# Designing a minibinder for a MerR-like DNA binding protein

The target is a MerR-like DNA binding protein from Chelatococcus asaccharovorans.

Target sequence: MTYSLREISRTLGLSIGRVEQWRSRDYIKPNPSGWTADDAVRLLVLHDLHEIGFNGSEISFAIDNLRGCNEFDGQYLVISGSPFMQEGPATFKLATHARVVDRDEVGALAADCGLVTIVNLGDVAARARKALTQ

Starting binder sequence: SLLEEMREVKKETFEELRAEFEKALAESKTDKEARKALNDLKEKKTKQFVEAVMKSGLTPEEKIEVLEEFHDELEKFNHEAFDKIEEKFS

Folding the sequences together gives this model.
Amino acid sequence: MTYSLREISRTLGLSIGRVEQWRSRDYIKPNPSGWTADDAVRLLVLHDLHEIGFNGSEISFAIDNLRGCNEFDGQYLVISGSPFMQEGPATFKLATHARVVDRDEVGALAADCGLVTIVNLGDVAARARKALTQ
Amino acid sequence: SLLEEMREVKKETFEELRAEFEKALAESKTDKEARKALNDLKEKKTKQFVEAVMKSGLTPEEKIEVLEEFHDELEKFNHEAFDKIEEKFS
């Protein structure tokens, strides 16, 4: 089952213009035939990261890890790396690391990082499925 | 200049990353293996390059400049790498 950009945006409660902007910037690449239920999960992850203050580059790294992902239950998107690090009076940005892992791997990834963002993909998928079935 | 020397280190880092990824992708039997290899390589190369920059004699402003250049190039590489993974396994 596929949706138009307008349909999936409205169904998820997202701004059509915002979703169009994300697509045009290659933050998300839907199937050429239309947006799928898995794309709805990716859109909600993108939205949630945007809402908590991630910039476009950070989101791009994270969402690329969801490309081709079709199993979300029991999976976690873990985003690590300092978004900014100050050295003296200057600030600089480190590259963002992101990967999809099982719950058992989350702790090991967090052990080496000063800041970790964890997205429960199963929870996001449940929210997406609920929206799509209403 | 020190900045241009660091830009050469950046260039070498991406040449290595691309070569190592091509090999890892060729050896990967699943999408999951390829994604893991890509992320492992990105993290390894990023750590190496950031360490080189932080140990350098660059000014704070020069460090920011070259790290931003690295980040922009890594973002482009990342998109291209996932395109290749999808092409192989879809």

All structures here are computer models, and every effect on binding is predicted from them rather than measured.

## D40W/F82L

What happens when the binder takes tryptophan at position 40 in helix 2 and leucine at 82 in helix 3?

Prediction: Predicted binding is far weaker. Asp40 originally forms a salt bridge with target Arg99, while Phe82 rests against target Asp64, Asn65 and Arg67. The candidate cannot be placed reliably on the target, and either mutation could be responsible.

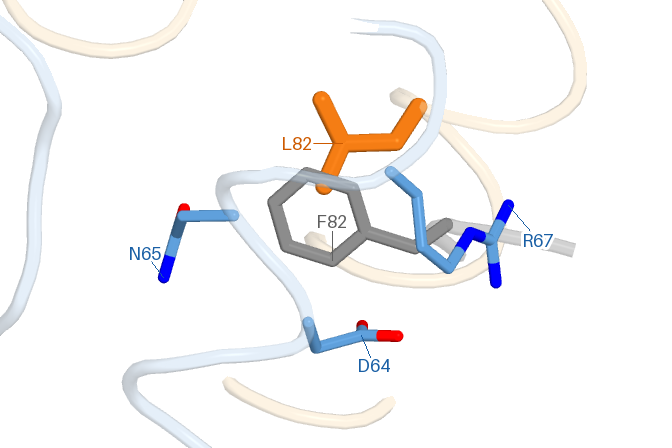
F82L beside target Asp64, Asn65 and Arg67, with the old side chain gray, the new one orange and target residues blue. Here and below, any dashes link polar atoms that lie close in one sampled model; some don't hold up in repeat predictions, and the text doesn't count them.

## D40I/D83Q

How does the binder fare with isoleucine at 40 and glutamine at 83 in helix 3?

Prediction: It ranks lower. Ile40 finds no lasting partner to replace target Arg99. Gln83 hydrogen-bonds to target Asp26 and touches Arg67, but gives up the aspartate's salt bridges to target Lys29 and Arg67. Neutral side chains probably suit these basic patches less well.

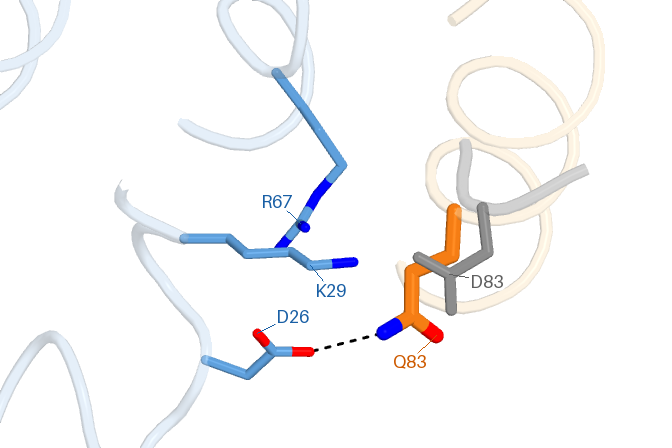
D83Q with target Asp26, Lys29 and Arg67.

## H79R

Does a longer, positively charged side chain matter at position 79 in helix 3?

Prediction: Predicted affinity is about unchanged, so the starting design remains the parent sequence. His79 hydrogen-bonds to target Ser60 and Asp64. Arginine keeps the Ser60 bond and trades the other for one to the backbone of target Arg25, while binder Lys63 loses its salt bridge to target Glu87.

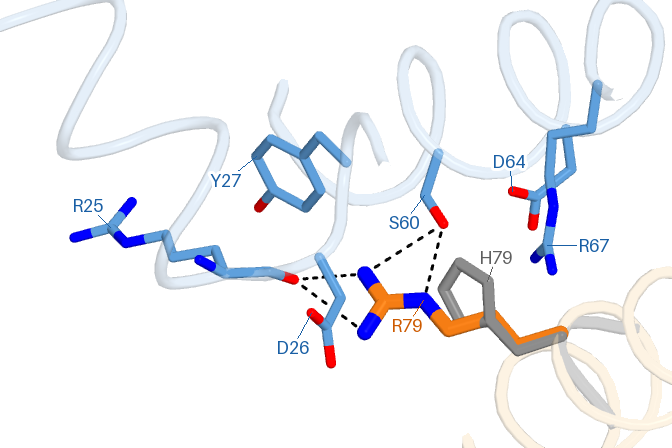
H79R among target Arg25, Asp26, Tyr27, Ser60, Asp64 and Arg67.

## H71M/H79R

What if that arginine comes with methionine at 71, two turns back along the helix?

Prediction: This is a better predicted binder, and it becomes the parent sequence. His71 hydrogen-bonds to target Ser57 and touches Phe61 and Ala95. Flexible, nonpolar methionine drops the bond but adds target Leu94 and Thr96 to that packing. Arg79 now bonds to the target's Ser60 and the backbones of Arg25 and Asp26, and forms a salt bridge with Asp64. Since H79R alone changes little, Met71 appears to make the difference, possibly in cooperation with the arginine.

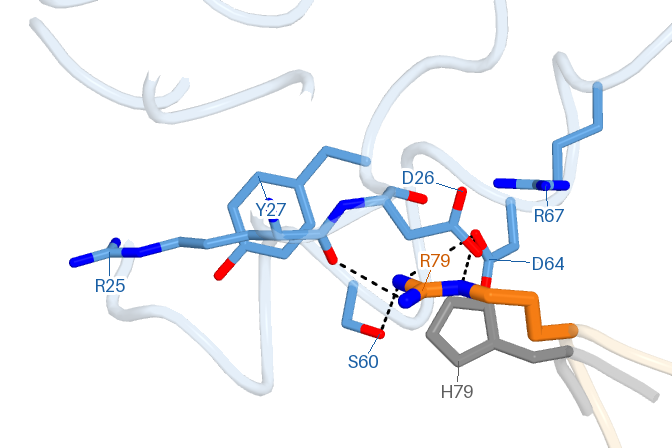
H79R with target Arg25, Asp26, Tyr27, Ser60, Asp64 and Arg67.

## K32N/E68R

What follows from removing a charge in helix 2 and reversing one in helix 3?

Prediction: Predicted affinity falls. Asn32 cannot maintain the lysine's salt bridge to target Asp102. Glu68 has no stable partner, and its replacement only grazes target Phe92. Binder Arg79 also loses its pairing with target Asp64, so lost charge interactions are a plausible cause.

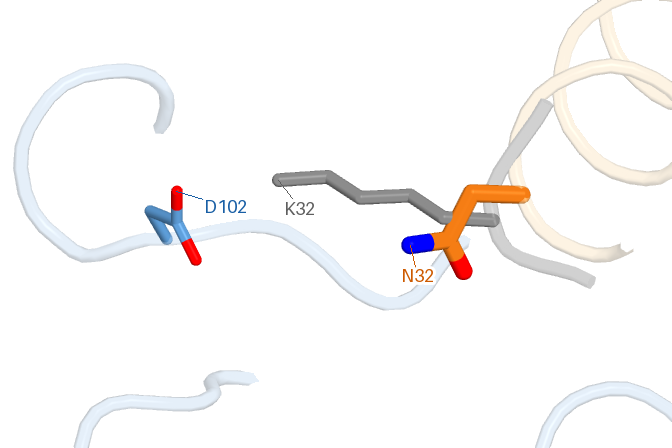
K32N beside target Asp102.

## E43I

Can isoleucine stand in for the glutamate at 43 in helix 2?

Prediction: No, the predicted loss is large. Glu43 lies against target His97 and forms a salt bridge with Arg99. The candidate yields no dependable bound arrangement, so its contacts are unknown, but this single mutation suggests that an acid facing Arg99 matters.

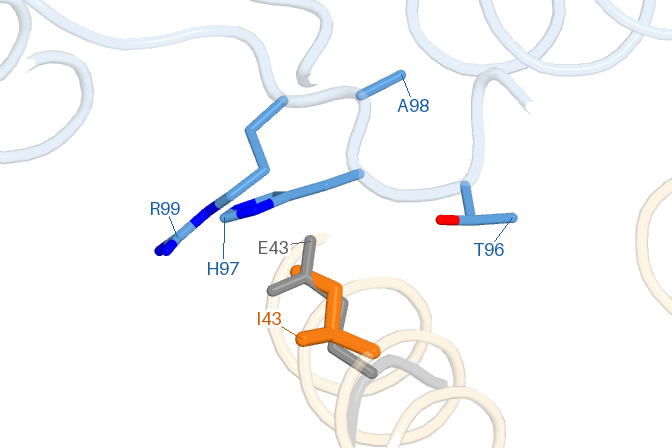
E43I with target Thr96, His97, Ala98 and Arg99.

## P60R

How does arginine compare with proline near the start of helix 3?

Prediction: The candidate is a poorer predicted binder. Pro60 sits against target Glu87. Arginine could in principle pair with that acid, yet it settles on no target residue, and binder Arg79 loses several contacts. A nearby opposite charge does not guarantee a salt bridge.

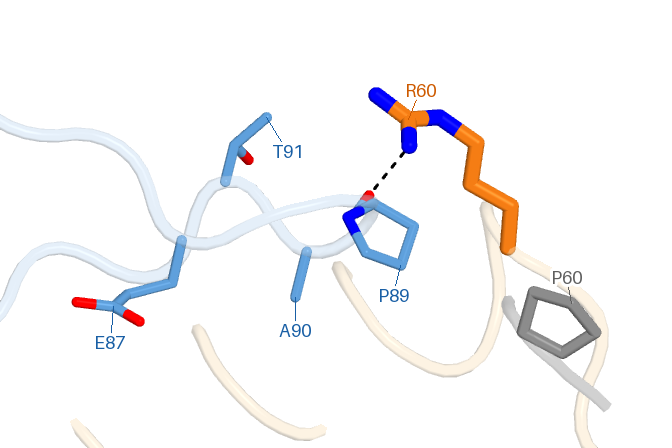
P60R near target Glu87, Pro89, Ala90 and Thr91.

## E75I

What does a branched, nonpolar side chain do at position 75 in helix 3?

Prediction: Predicted affinity falls sharply. Glu75 packs against target Phe61, whereas isoleucine only brushes that ring and target Ser57. Contacts shift elsewhere too, with binder Lys32 and Arg35 losing their polar links to the target. Isoleucine may lack the reach or shape to seat the helix in the same way.

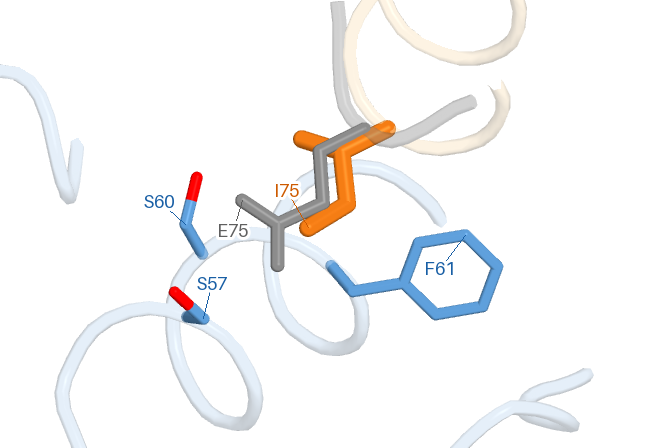
E75I beside target Ser57, Ser60 and Phe61.

## L74K/E75Q

Suppose position 75 takes glutamine instead, and its neighbor 74 takes lysine?

Prediction: The candidate ranks far lower, with no trustworthy model of the complex. In the parent sequence, Leu74 contacts target Phe61 and Thr96, and Glu75 meets the same ring. Burying a lysine's charge there is probably costly, though its effect cannot be separated from the glutamine's.

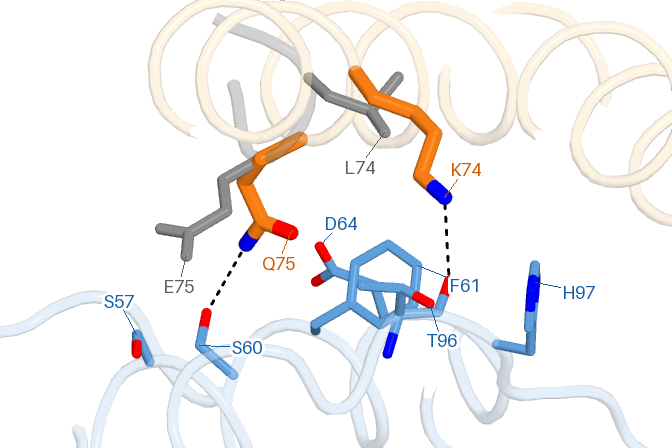
L74K/E75Q with target Ser57, Ser60, Phe61, Asp64, Thr96 and His97.

## K36R/N78S

What comes of arginine at 36 in helix 2 together with serine at 78 in helix 3?

Prediction: Predicted binding is stronger, and both mutations enter the parent sequence. Lys36 hardly meets target Arg99, whereas Arg36 forms a salt bridge with target Glu105, despite lying near Arg99's positive charge. Ser78 only skims target Phe61 and Asp64, giving up the asparagine's packing and hydrogen bond. The new bridge may explain the gain, but neither mutation is tested alone.

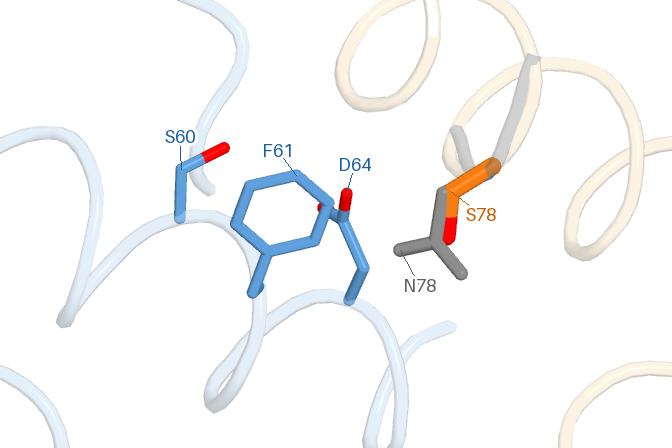
N78S near target Ser60, Phe61 and Asp64.

## R79E/E86S

How does helix 3 respond to a charge reversal at 79 and serine at 86?

Prediction: A large predicted loss results. Glu79 forms salt bridges with target Lys29 and Arg67, but it abandons the arginine's hydrogen bonds and puts negative charge beside target Asp64. Ser86 loses the glutamate's contact with target Gly68. The new bridges apparently cannot repay these costs.

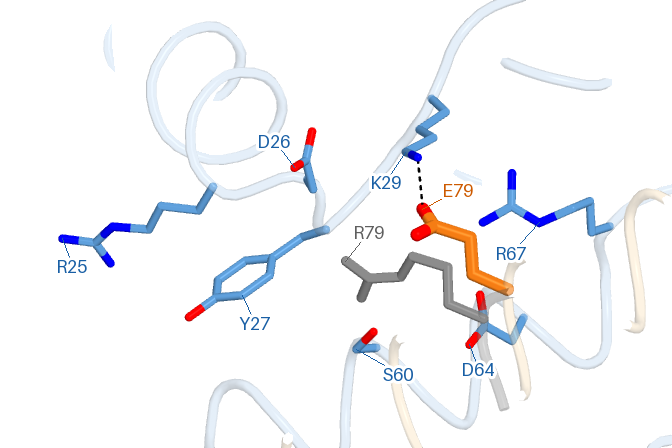
R79E among target Arg25, Asp26, Tyr27, Lys29, Ser60, Asp64 and Arg67.

## R79I/D83H

And what about isoleucine at 79, with histidine one turn along at 83?

Prediction: This is a much poorer predicted binder. Isoleucine's side chain cannot make the arginine's hydrogen bonds or its bridge to target Asp64. His83 only glances off target Arg67, where aspartate pairs with both Lys29 and Arg67. This polar patch seems to need matching charges.

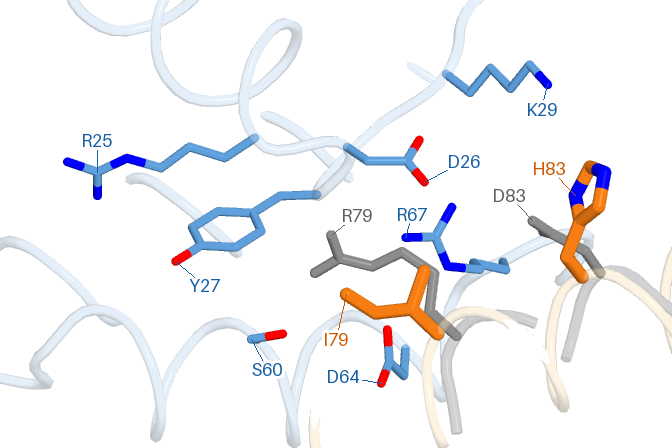
R79I/D83H with target Arg25, Asp26, Tyr27, Lys29, Ser60, Asp64 and Arg67.

## E86V

Does valine in place of glutamate make a difference near the end of helix 3?

Prediction: Predicted affinity rises greatly, and Val86 joins the parent sequence. Both side chains rest on Gly68 in a target loop, so the contacts do not explain the gain. Perhaps a compact nonpolar group is easier to bury there than a charged one.

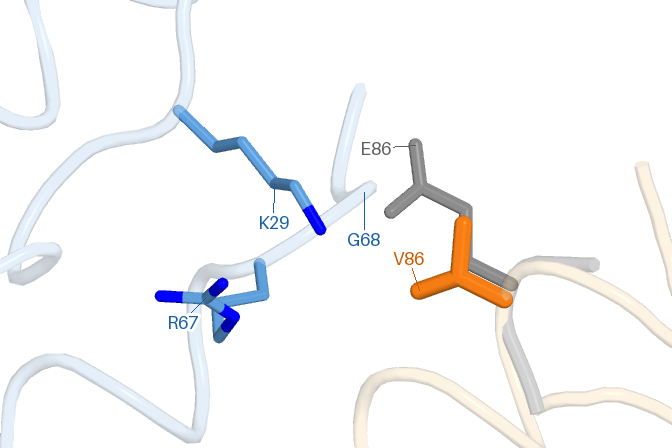
E86V beside target Lys29, Arg67 and Gly68.

## R36E/M71L

What if position 36 turns acidic while 71 becomes leucine?

Prediction: The candidate ranks about level, and the parent sequence stays. Glu36 loses the bridge to target Glu105 but also removes the repulsion with target Arg99. Leu71 retains target Phe61 and Leu94 while letting go of Thr96. Both mutations may be tolerated, or their effects may cancel.

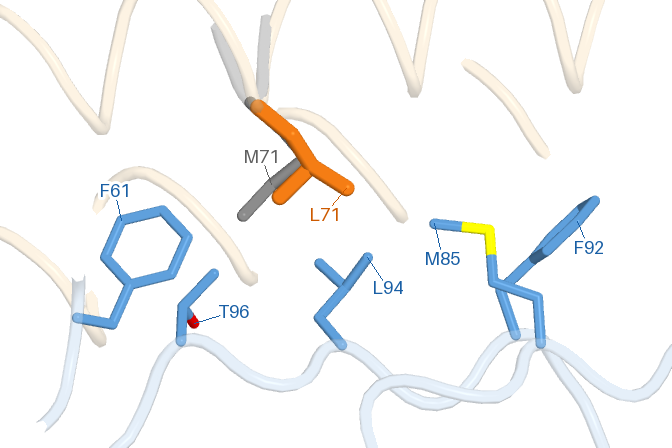
M71L with target Phe61, Met85, Phe92, Leu94 and Thr96.

## R35T/I64Y

How do a shorter side chain at 35 in helix 2 and a larger one at 64 in helix 3 fare?

Prediction: Predicted binding is weaker. Arg35 hydrogen-bonds to the backbones of target Asn65 and Arg67, while threonine scarcely reaches Asn65. Ile64 leans on target Phe92, but tyrosine holds no consistent contact. Either loss could account for the result.

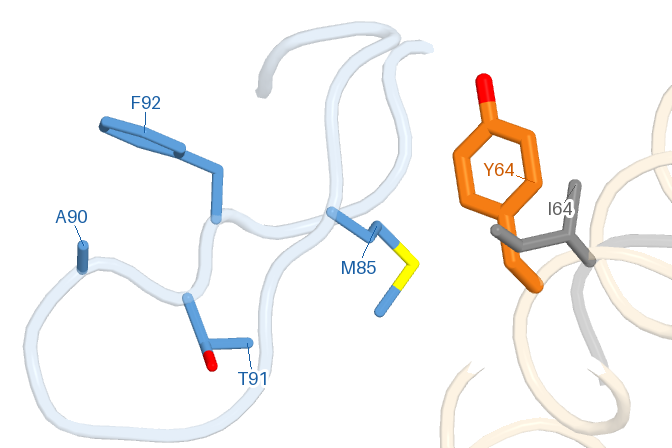
I64Y near target Met85, Ala90, Thr91 and Phe92.

## L67E

What happens when an acid replaces the leucine at 67 in helix 3?

Prediction: Predicted affinity holds roughly steady, and the mutation is not kept. Leu67 contacts target Phe92, whereas glutamate lies against target Phe84 and Met85 and hydrogen-bonds to the Met85 backbone. Binder Thr46 and Val50 gain contacts as Lys42, Lys63 and Ile64 lose some, suggesting an even trade.

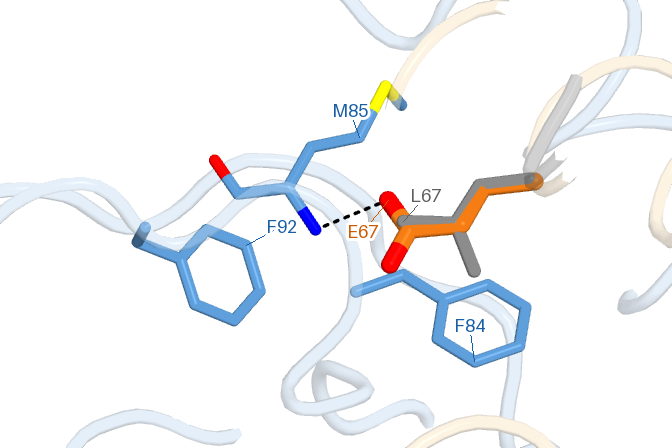
L67E beside target Phe84, Met85 and Phe92.

## What this target wants from a binder

The best design carries K36R/H71M/N78S/H79R/E86V and is a far better predicted binder than the starting design.

Final binder sequence: SLLEEMREVKKETFEELRAEFEKALAESKTDKEARRALNDLKEKKTKQFVEAVMKSGLTPEEKIEVLEEFMDELEKFSREAFDKIVEKFS

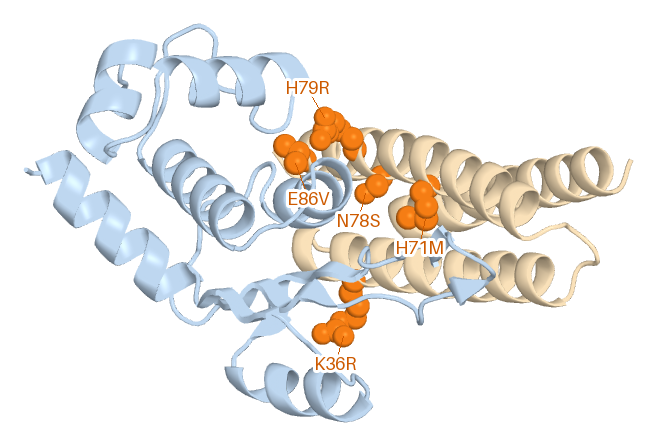
The final complex, with the target pale blue, the binder pale orange and the mutated side chains as orange spheres.

On binder helix 2, the predictions favor acids facing target Arg99, most clearly Glu43 and probably Asp40. Long basic side chains at 32 and 35 also appear useful, although that evidence comes from paired mutations.

On helix 3, they favor nonpolar residues at 71 and 74 and glutamate at 75, all around target Phe61. Further along, they favor Arg79 for the target's Asp64, Ser60 and nearby backbone, Asp83 for target Lys29 and Arg67, and valine at 86 against target Gly68. Binder positions 36 and 67 appear more permissive, and a small serine is accommodated at 78.

The predictions argue against isoleucine at 43 or 75 and arginine at 60. With less certainty about the individual mutations, they also discourage lysine at 74, tyrosine at 64, and acidic or nonpolar replacements for Arg79.